Variants of an antibody Fv against an EthD domain-containing protein

The starting design was an antibody Fv modelled against an EthD domain-containing protein from Actinomycetes. It sat across a helical stretch of the target, with its heavy-chain loops reaching a neighbouring strand and its light-chain loops meeting a surface loop. Effects on binding were judged by a computational model, and all structures and outcomes were predicted rather than measured.

Target sequence: MTARGLLIVLSDPAQGADEDEFNRWYSAVHAPEMVERGAAVSFRRLHASGVPLAPGIPELPSYAAVYEIEADTVEDVEAIQQRLDETKHLKRGMSSTLDLSSVRAAFYLPVG

Starting design: VH: EVQLVQSGAEVKKPGSSVKVSCKASGYTAKVSFFSWVRQAPGQGLEWMGEILVDEQVPYYAQKFQGRVTITADESTSTAYMELSSLRSEDTAVYYCARRIIRFNSDETYWGQGTLVTVSS VL: NFMLTQPHSVSESPGKTVTISCTRSSGSIGGNYVQWYQQRPGSAPTTVIYRNSDRPSGVPDRFSGSIDSSSNSASLTISGLKTEDEADYYCQSTVSFGLDWVFGGGTKLTVL

Predicted complex (target, then binder):
Amino acid sequence: MTARGLLIVLSDPAQGADEDEFNRWYSAVHAPEMVERGAAVSFRRLHASGVPLAPGIPELPSYAAVYEIEADTVEDVEAIQQRLDETKHLKRGMSSTLDLSSVRAAFYLPVG
Amino acid sequence: EVQLVQSGAEVKKPGSSVKVSCKASGYTAKVSFFSWVRQAPGQGLEWMGEILVDEQVPYYAQKFQGRVTITADESTSTAYMELSSLRSEDTAVYYCARRIIRFNSDETYWGQGTLVTVSS
Amino acid sequence: NFMLTQPHSVSESPGKTVTISCTRSSGSIGGNYVQWYQQRPGSAPTTVIYRNSDRPSGVPDRFSGSIDSSSNSASLTISGLKTEDEADYYCQSTVSFGLDWVFGGGTKLTVL
């Protein structure tokens, strides 16, 4: 089955945090955990370019994690949430380098 | 079934470089790491670094920073470790290890090892 | 960084049970997963335990792993010892919220 949905997570490192440590943890520990727990089949990490689309638009968090998910429908997303709940024993702690309050995340499904 | 096959033994002079390869077969992974670990004669295991293959991001142990380069070629499923400015204490067996992440699976496979001897 | 301390050697008779300890010098043992590797003389290591207590496919259930937060240690227990279990055993964990591997010094198991 082709992964047709996305989970997009935007976040910032905590103020004063070691940004290299944040990125190493996120890419090597945190994002792979989402794959191991069955939420995503793969991931890609990106940083904001710093170039605004237009003046006056509020900034979004500096980093994006884009997960490919096996989801076409809301029911598929609910199944992913159930797998995350069932695998919470595999969950590692969150790094203090992440600003939890910055997190903006959503599941996205194909328009068609 | 994942198999890792490393390049053959090498004899090197001090001051030179060595590049060891590790070819994976038997499975195409979406999320995987190649780690490099060495073992000097009669000694324990020592981690050198790894690469997150799909992101092409290497990570190095502090001891080897500046001397080691780890790369991966996704088209051939092959990882490489290059160690420069070789010294006699770099004589060791060099292992690759591949960690493959899938739903409810986190398995690590080891290559057979590559003996690198550094002598004048 | 931290250290993982193992006994230099242990021995026990065939059919008996042995436990190999792995004590973490700083940070919580439970904060990062512990792996255990078996290395027979002249051979590459093989994984016998990952994620503290999970067994890879093909590893017999007489191998078990555990964590003890009160002693800040992990343990590998091998029951029903066989002569083929004679090997060096290494524990491994990672730095807190990072990916750098740290190995214990290794334990030589002798099966009398």
């Amino acid at each position: 089955m082709t992964a047709r949905g996305l989970l997009i997570v935007l976040s910032d490192p905590a103020q004063g945090a070691d940004e290299d440590e944040f990125n190493r943890w996120y890419s090597a520990v945190h994002a792979p955990e989402m794959v191991e727990r069955g939420a995503a089949v793969s991931f890609r990490r990106l940083h904001a370019s710093g170039v605004p689309l237009a003046p006056g638009i509020p900034e979004l968090p500096s980093y994006a994690a884009v997960y490919e998910i096996e989801a076409d429908t809301v029911e598929d997303v609910e199944a992913i949430q159930q797998r995350l709940d069932e695998t919470k024993h595999l969950k590692r702690g969150m790094s203090s380098t992440l600003d939890l309050s910055s997190v903006r995340a959503a599941f996205y499904l194909p328009v068609g | 079934e994942v198999q890792l096959v490393q390049s053959g033994a090498e004899v090197k002079k001090p001051g030179s470089s060595v590049k060891v390869s590790c070819k994976a077969s038997g499975y195409t992974a979406k999320v995987s790491f190649f780690s490099w670990v060495r073992q000097a004669p009669g000694q324990g295991l020592e981690w050198m670094g790894e690469i997150l293959v799909d992101e092409q991001v290497p990570y190095y142990a502090q001891k080897f920073q500046g001397r080691v380069t780890i790369t991966a070629d996704e088209s051939t499923s092959t990882a490489y470790m290059e160690l420069s400015s070789l010294r006699s204490e770099d004589t060791a067996v060099y292992y690759c290890a591949r960690r493959i992440i899938r739903f409810n699976s986190d398995e690590t496979y080891w290559g057979q090892g590559t003996l690198v001897t550094v002598s004048s | 960084n931290f250290m993982l301390t193992q006994p230099h050697s242990v021995s026990e008779s065939p059919g008996k049970t042995v436990t190999i300890s792995c004590t973490r010098s700083s940070g919580s043992i439970g904060g990062n997963y512990v792996q255990w590797y078996q290395q027979r003389p002249g051979s590459a290591p093989t994984t016998v335990i990952y994620r503290n207590s999970d067994r890879p496919s093909g590893v017999p259930d007489r191998f078990s792993g555990s964590i003890d937060s009160s002693s800040n240690s992990a343990s590998l227990t091998i029951s029903g010892l066989k002569t083929e279990d004679e090997a060096d055993y290494y524990c491994q964990s990672t730095v807190s919220f990072g990916l750098d591997w740290v190995f214990g010094g290794g334990t030589k198991l002798t099966v009398l």

Residues are numbered sequentially along each chain, without an antibody numbering scheme. Heavy-chain Val31, Phe33, Leu52 and Ile101 covered a largely nonpolar patch formed by target Ala28, Pro32, Val35 and Phe43. Nearby, target Glu36 made a backbone hydrogen bond with heavy-chain Asn104 and a salt bridge with light-chain Arg51, while target Arg24 paired with light-chain Asp100. Each trial was made on, and compared with, the best design so far, called the template.

The first trial made the light-chain edit Phe97→Ser in CDR-L3, where the ring had rested against target Trp25, Gly93, Met94 and Ser95. Predicted binding was essentially unchanged, and the template was retained. Serine only grazed target Trp25, so the ring's broad contact apparently contributed little overall.

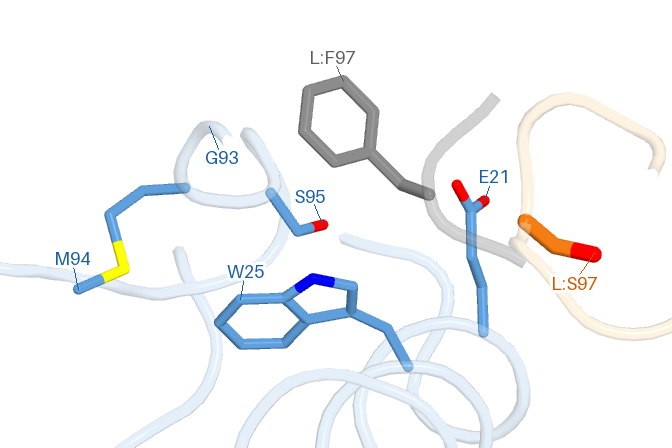
Light-chain Phe97→Ser near target Trp25, Gly93, Met94 and Ser95, with the old side chain in gray, the new one in orange and target residues in blue. Throughout, dashed lines are the polar contacts of just the one model drawn; the text counts only contacts that most of the models share.

In the second trial, light-chain Tyr33→Lys replaced a CDR-L1 ring that lay against target Arg92. The variant ranked about level with the template and was not carried forward. Lysine made only a glancing contact with target His89, which suggested that the packing against the arginine was dispensable.

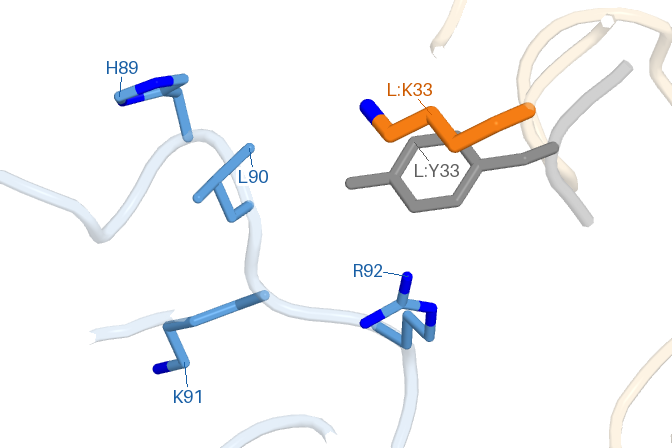
Light-chain Tyr33→Lys beside target His89, Leu90, Lys91 and Arg92.

The third trial introduced heavy-chain Asp106→Asn in CDR-H3, where the aspartate had been close to target Glu36. The edit was a predicted gain, and the variant became the template. Asparagine packed against the glutamate and formed a hydrogen bond to it. An amide is about the size of a carboxylate but is neutral and can donate hydrogen bonds, so the edit probably exchanged repulsion between two negative charges for a favorable polar contact.

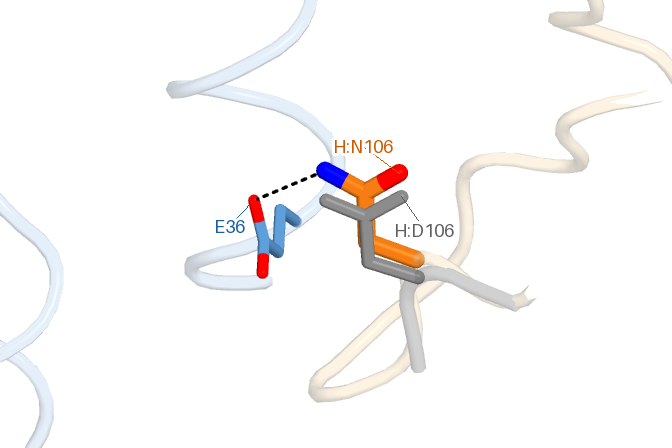
Heavy-chain Asp106→Asn beside target Glu36.

Heavy-chain Phe33→Gly, in the fourth trial, removed a CDR-H1 side chain that covered target Ala28 and Pro32. The variant ranked far worse and was set aside. The model could not place it reliably on the target, so its contacts were unknown. Loss of the nonpolar cover over the helix was a plausible cause, and glycine may also have made the binder's backbone more flexible.

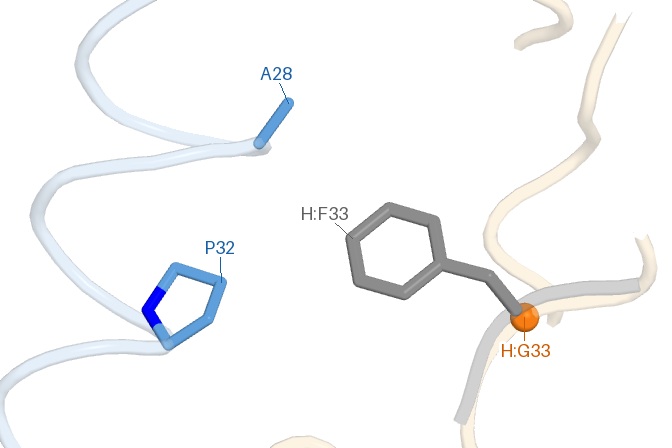
Heavy-chain Phe33→Gly, with the variant superimposed on the template's pose, near target Ala28 and Pro32.

The fifth trial tested heavy-chain Val31→Tyr, also in CDR-H1, where valine nestled against target Val35, Ser42 and Phe43. Predicted binding was greatly reduced, and valine stayed. No dependable bound arrangement emerged, but a site that accommodated a small branched side chain may have lacked room for a phenol ring.

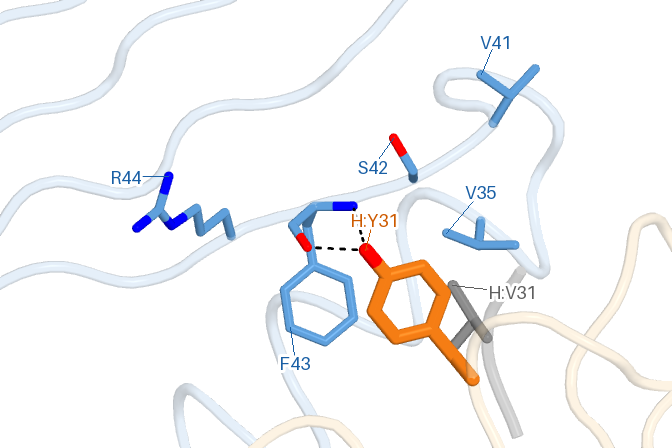
Heavy-chain Val31→Tyr among target Val35, Val41, Ser42, Phe43 and Arg44.

The sixth trial moved to CDR-H2 with heavy-chain Tyr59→Lys, at a residue that lay against target Arg24 and Ala28. The result was a large predicted loss, and the edit was dropped. The position of the variant was uncertain, leaving no contacts to interpret. Lysine would have lacked the flat packing surface of tyrosine and brought a positive charge near the arginine, and either could have mattered.

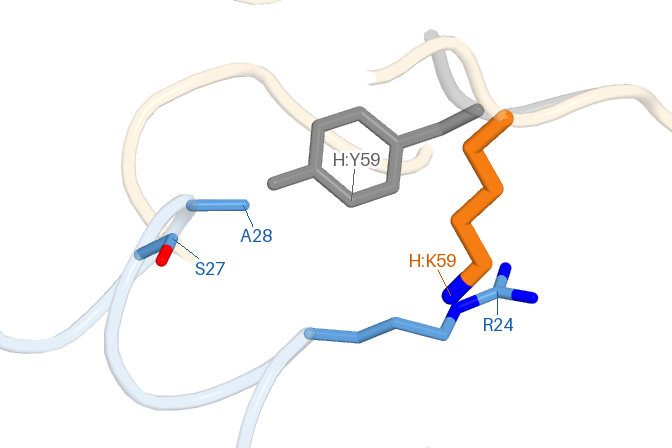
Heavy-chain Tyr59→Lys, with the variant overlaid on the template's pose, near target Arg24, Ser27 and Ala28.

The seventh trial repeated light-chain Phe97→Ser, now on the template carrying heavy-chain Asn106, in which the ring still touched target Trp25, Gly93, Met94 and Ser95. By the model, the variant was about as likely to bind as the template, which remained in place. Serine brushed target Arg24, Trp25 and Val29. Elsewhere, light-chain Leu99 gained contact with target Arg24, and heavy-chain Tyr59 lost contact with target Ala28. Similar outcomes on two backgrounds strengthened the inference that this ring was not required.

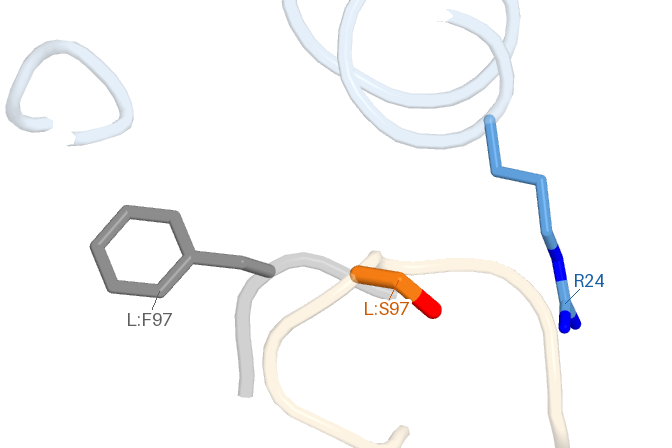
Light-chain Phe97→Ser, with the template superimposed on the variant's pose, near target Arg24.

In the eighth trial, heavy-chain Val57→Leu lengthened a CDR-H2 side chain that had made no consistent contact with the target. Predicted binding was greatly improved, and this variant became the template. Leucine only just reached target Ser27, too small a contact to explain the size of the gain. An effect on the shape or internal packing of the loop was possible but was not established.

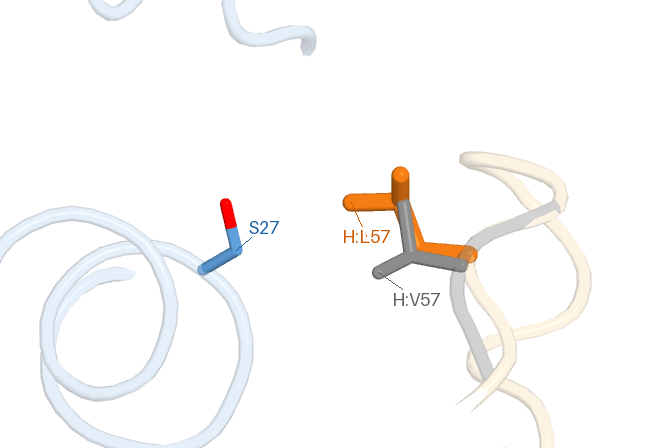
Heavy-chain Val57→Leu beside target Ser27.

The ninth trial returned to the ring over target Ala28 and Pro32 with heavy-chain Phe33→Val. This edit was expected to hurt severely and was not kept. As with glycine, the model found no convincing placement. Because valine preserved nonpolar character, the two results together suggested that the position needed the reach or flat face of the ring.

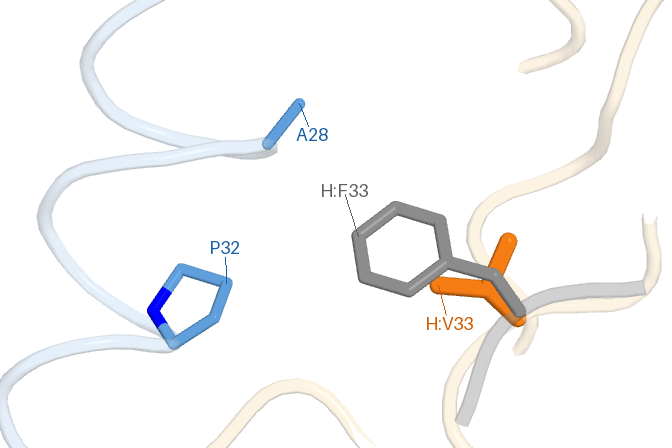
Heavy-chain Phe33→Val, with the variant overlaid on the template's pose, near target Ala28 and Pro32.

Heavy-chain Lys30→Trp, the tenth trial, altered a CDR-H1 residue that leaned on target Ser42. The variant was far less likely to bind, by the model, and lysine was retained. Tryptophan touched the same serine, so the contacts did not account for the loss. Its rigid bulk or the missing positive charge may have been responsible.

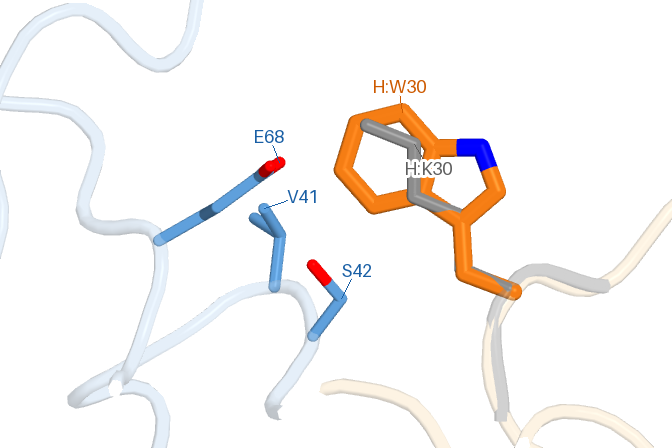
Heavy-chain Lys30→Trp near target Val41, Ser42 and Glu68.

The eleventh trial made heavy-chain Glu55→Leu in CDR-H2. In the template, glutamate lay along target Phe43 and Arg44 and formed a hydrogen bond to the backbone of target Arg45. Predicted binding was reduced, and the edit was discarded. Leucine packed against target Phe43 and Arg45 without the hydrogen bond, and heavy-chain Leu52 lost its contact with target Phe43. A purely nonpolar side chain probably suited this arginine-bearing strand less well than an acidic one.

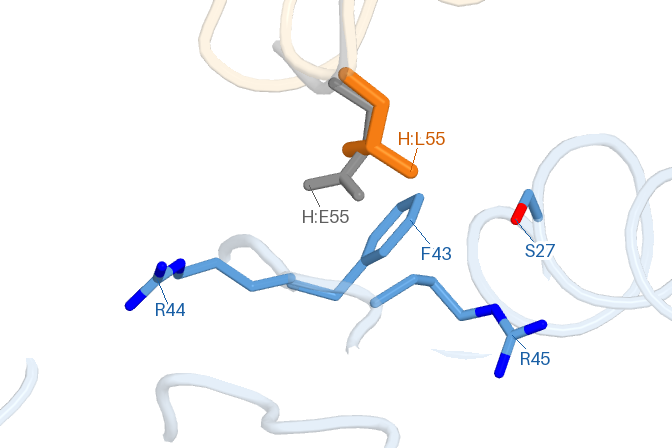
Heavy-chain Glu55→Leu near target Ser27, Phe43, Arg44 and Arg45.

In the twelfth trial, heavy-chain Phe103→Leu changed a CDR-H3 residue that spanned target Arg37, Gly38 and Arg83. The variant ranked worse, leaving the template as it was. Of those three partners, leucine kept only Arg83. A broad aromatic face can lie along both arginine side chains and the exposed backbone at a glycine, and leucine apparently could not cover the same area.

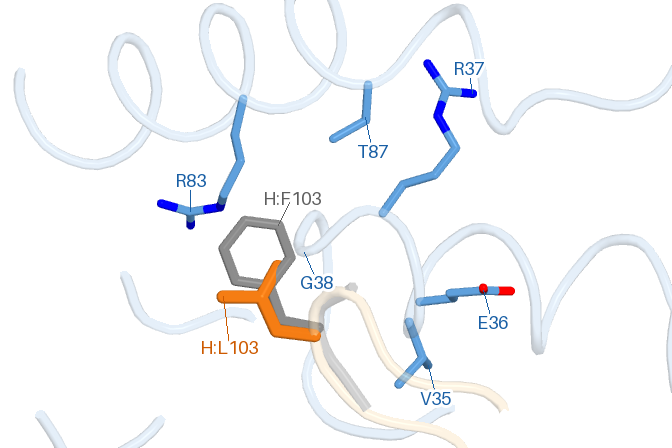
Heavy-chain Phe103→Leu near target Arg37, Gly38, Arg83 and Thr87.

The thirteenth trial, heavy-chain Glu55→Arg, reversed the charge of the residue that met target Phe43, Arg44 and the backbone of Arg45. A large predicted loss followed, and glutamate was again retained. Arginine packed against target Phe43 and formed a hydrogen bond to its backbone, but gave up the other two contacts. Heavy-chain Phe33 lost contact with target Pro32, which heavy-chain Val31 now touched, and heavy-chain Leu52 parted from target Phe43. The order of glutamate, then leucine, then arginine was consistent with a preference for negative charge beside the target's arginines, although disturbed packing may also have contributed.

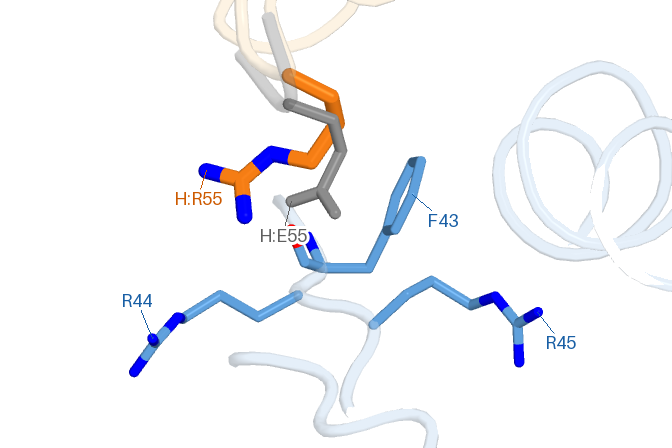
Heavy-chain Glu55→Arg beside target Phe43, Arg44 and Arg45.

The fourteenth trial made heavy-chain Asp54→His at the adjacent CDR-H2 position, where aspartate only skimmed target Phe43 and Arg44. The edit was expected to help and was taken into the template. Histidine packed against target Phe43 and formed a hydrogen bond to its backbone. Light-chain Gly30 also gained a backbone hydrogen bond to target Arg92, while heavy-chain Glu55 lost its bond to target Arg45. The imidazole probably suited the strand by combining a packing surface with a hydrogen-bonding group. The result also implied that the value of Glu55 did not rest on that one hydrogen bond.

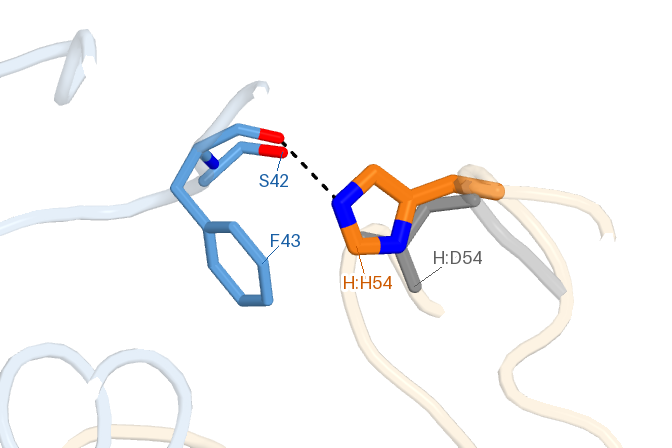
Heavy-chain Asp54→His beside target Ser42 and Phe43.

In the fifteenth trial, heavy-chain Arg102→Val shortened a CDR-H3 residue in marginal contact with target Val35 and Glu36. Predicted binding hardly moved, and the edit was not adopted. Valine touched the same residues just as lightly, suggesting that this side chain played little part despite the nearby target glutamate.

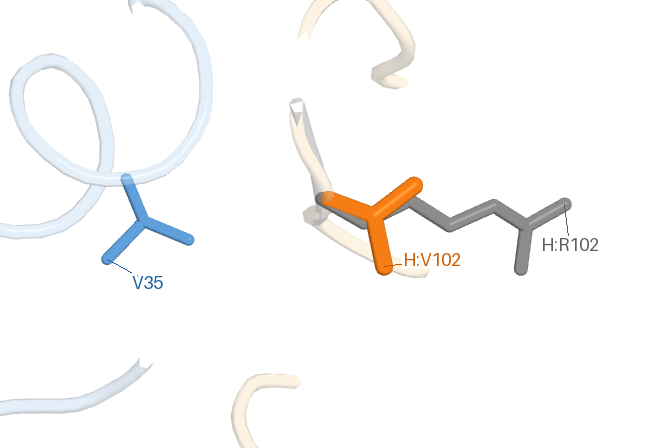
Heavy-chain Arg102→Val beside target Val35.

The best design overall carried heavy-chain Asp54→His + Val57→Leu + Asp106→Asn, with the light chain unchanged. It ranked far better than the starting design, and its interface was predicted with confidence.

Final design: VH: EVQLVQSGAEVKKPGSSVKVSCKASGYTAKVSFFSWVRQAPGQGLEWMGEILVHEQLPYYAQKFQGRVTITADESTSTAYMELSSLRSEDTAVYYCARRIIRFNSNETYWGQGTLVTVSS VL: NFMLTQPHSVSESPGKTVTISCTRSSGSIGGNYVQWYQQRPGSAPTTVIYRNSDRPSGVPDRFSGSIDSSSNSASLTISGLKTEDEADYYCQSTVSFGLDWVFGGGTKLTVL

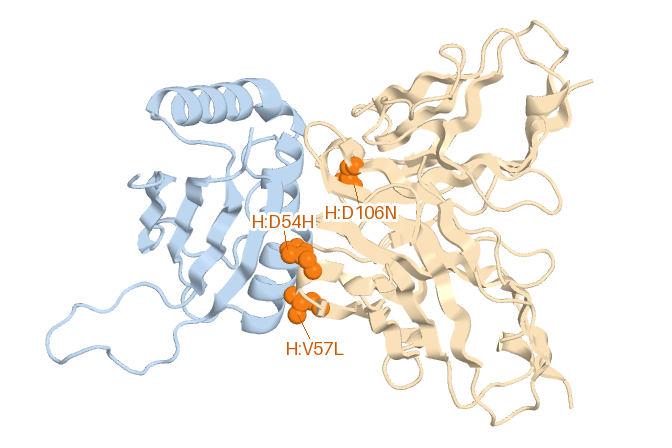
The whole final complex, with the target in pale blue, the binder in pale orange and the side chains that differ from the start as orange spheres.

Taken together, the predictions favored an interface carried mainly by the heavy-chain loops, with side chains matched closely in shape to the target. The preferred heavy-chain residues were an aromatic Phe33 over target Ala28 and Pro32, a compact Val31 against target Val35 and Phe43, Tyr59 beside target Arg24, and Phe103 across target Arg37, Gly38 and Arg83. Along the target strand at Phe43 to Arg45, they favored a ring capable of hydrogen bonding at heavy-chain position 54 and an acid at 55. Beside target Glu36 they favored a neutral amide at heavy-chain 106, and at heavy-chain 57 they preferred leucine to valine for reasons the contacts left open.

The heavy-chain features to avoid, by the model, were smaller nonaromatic residues at 33 and 103, bulky rings at 30 and 31, lysine at 59, leucine or especially arginine at 55, and a negative charge at 106. Light-chain Tyr33 and Phe97 and heavy-chain Arg102 tolerated the replacements tried, and appeared to offer the most freedom without a cost in predicted binding.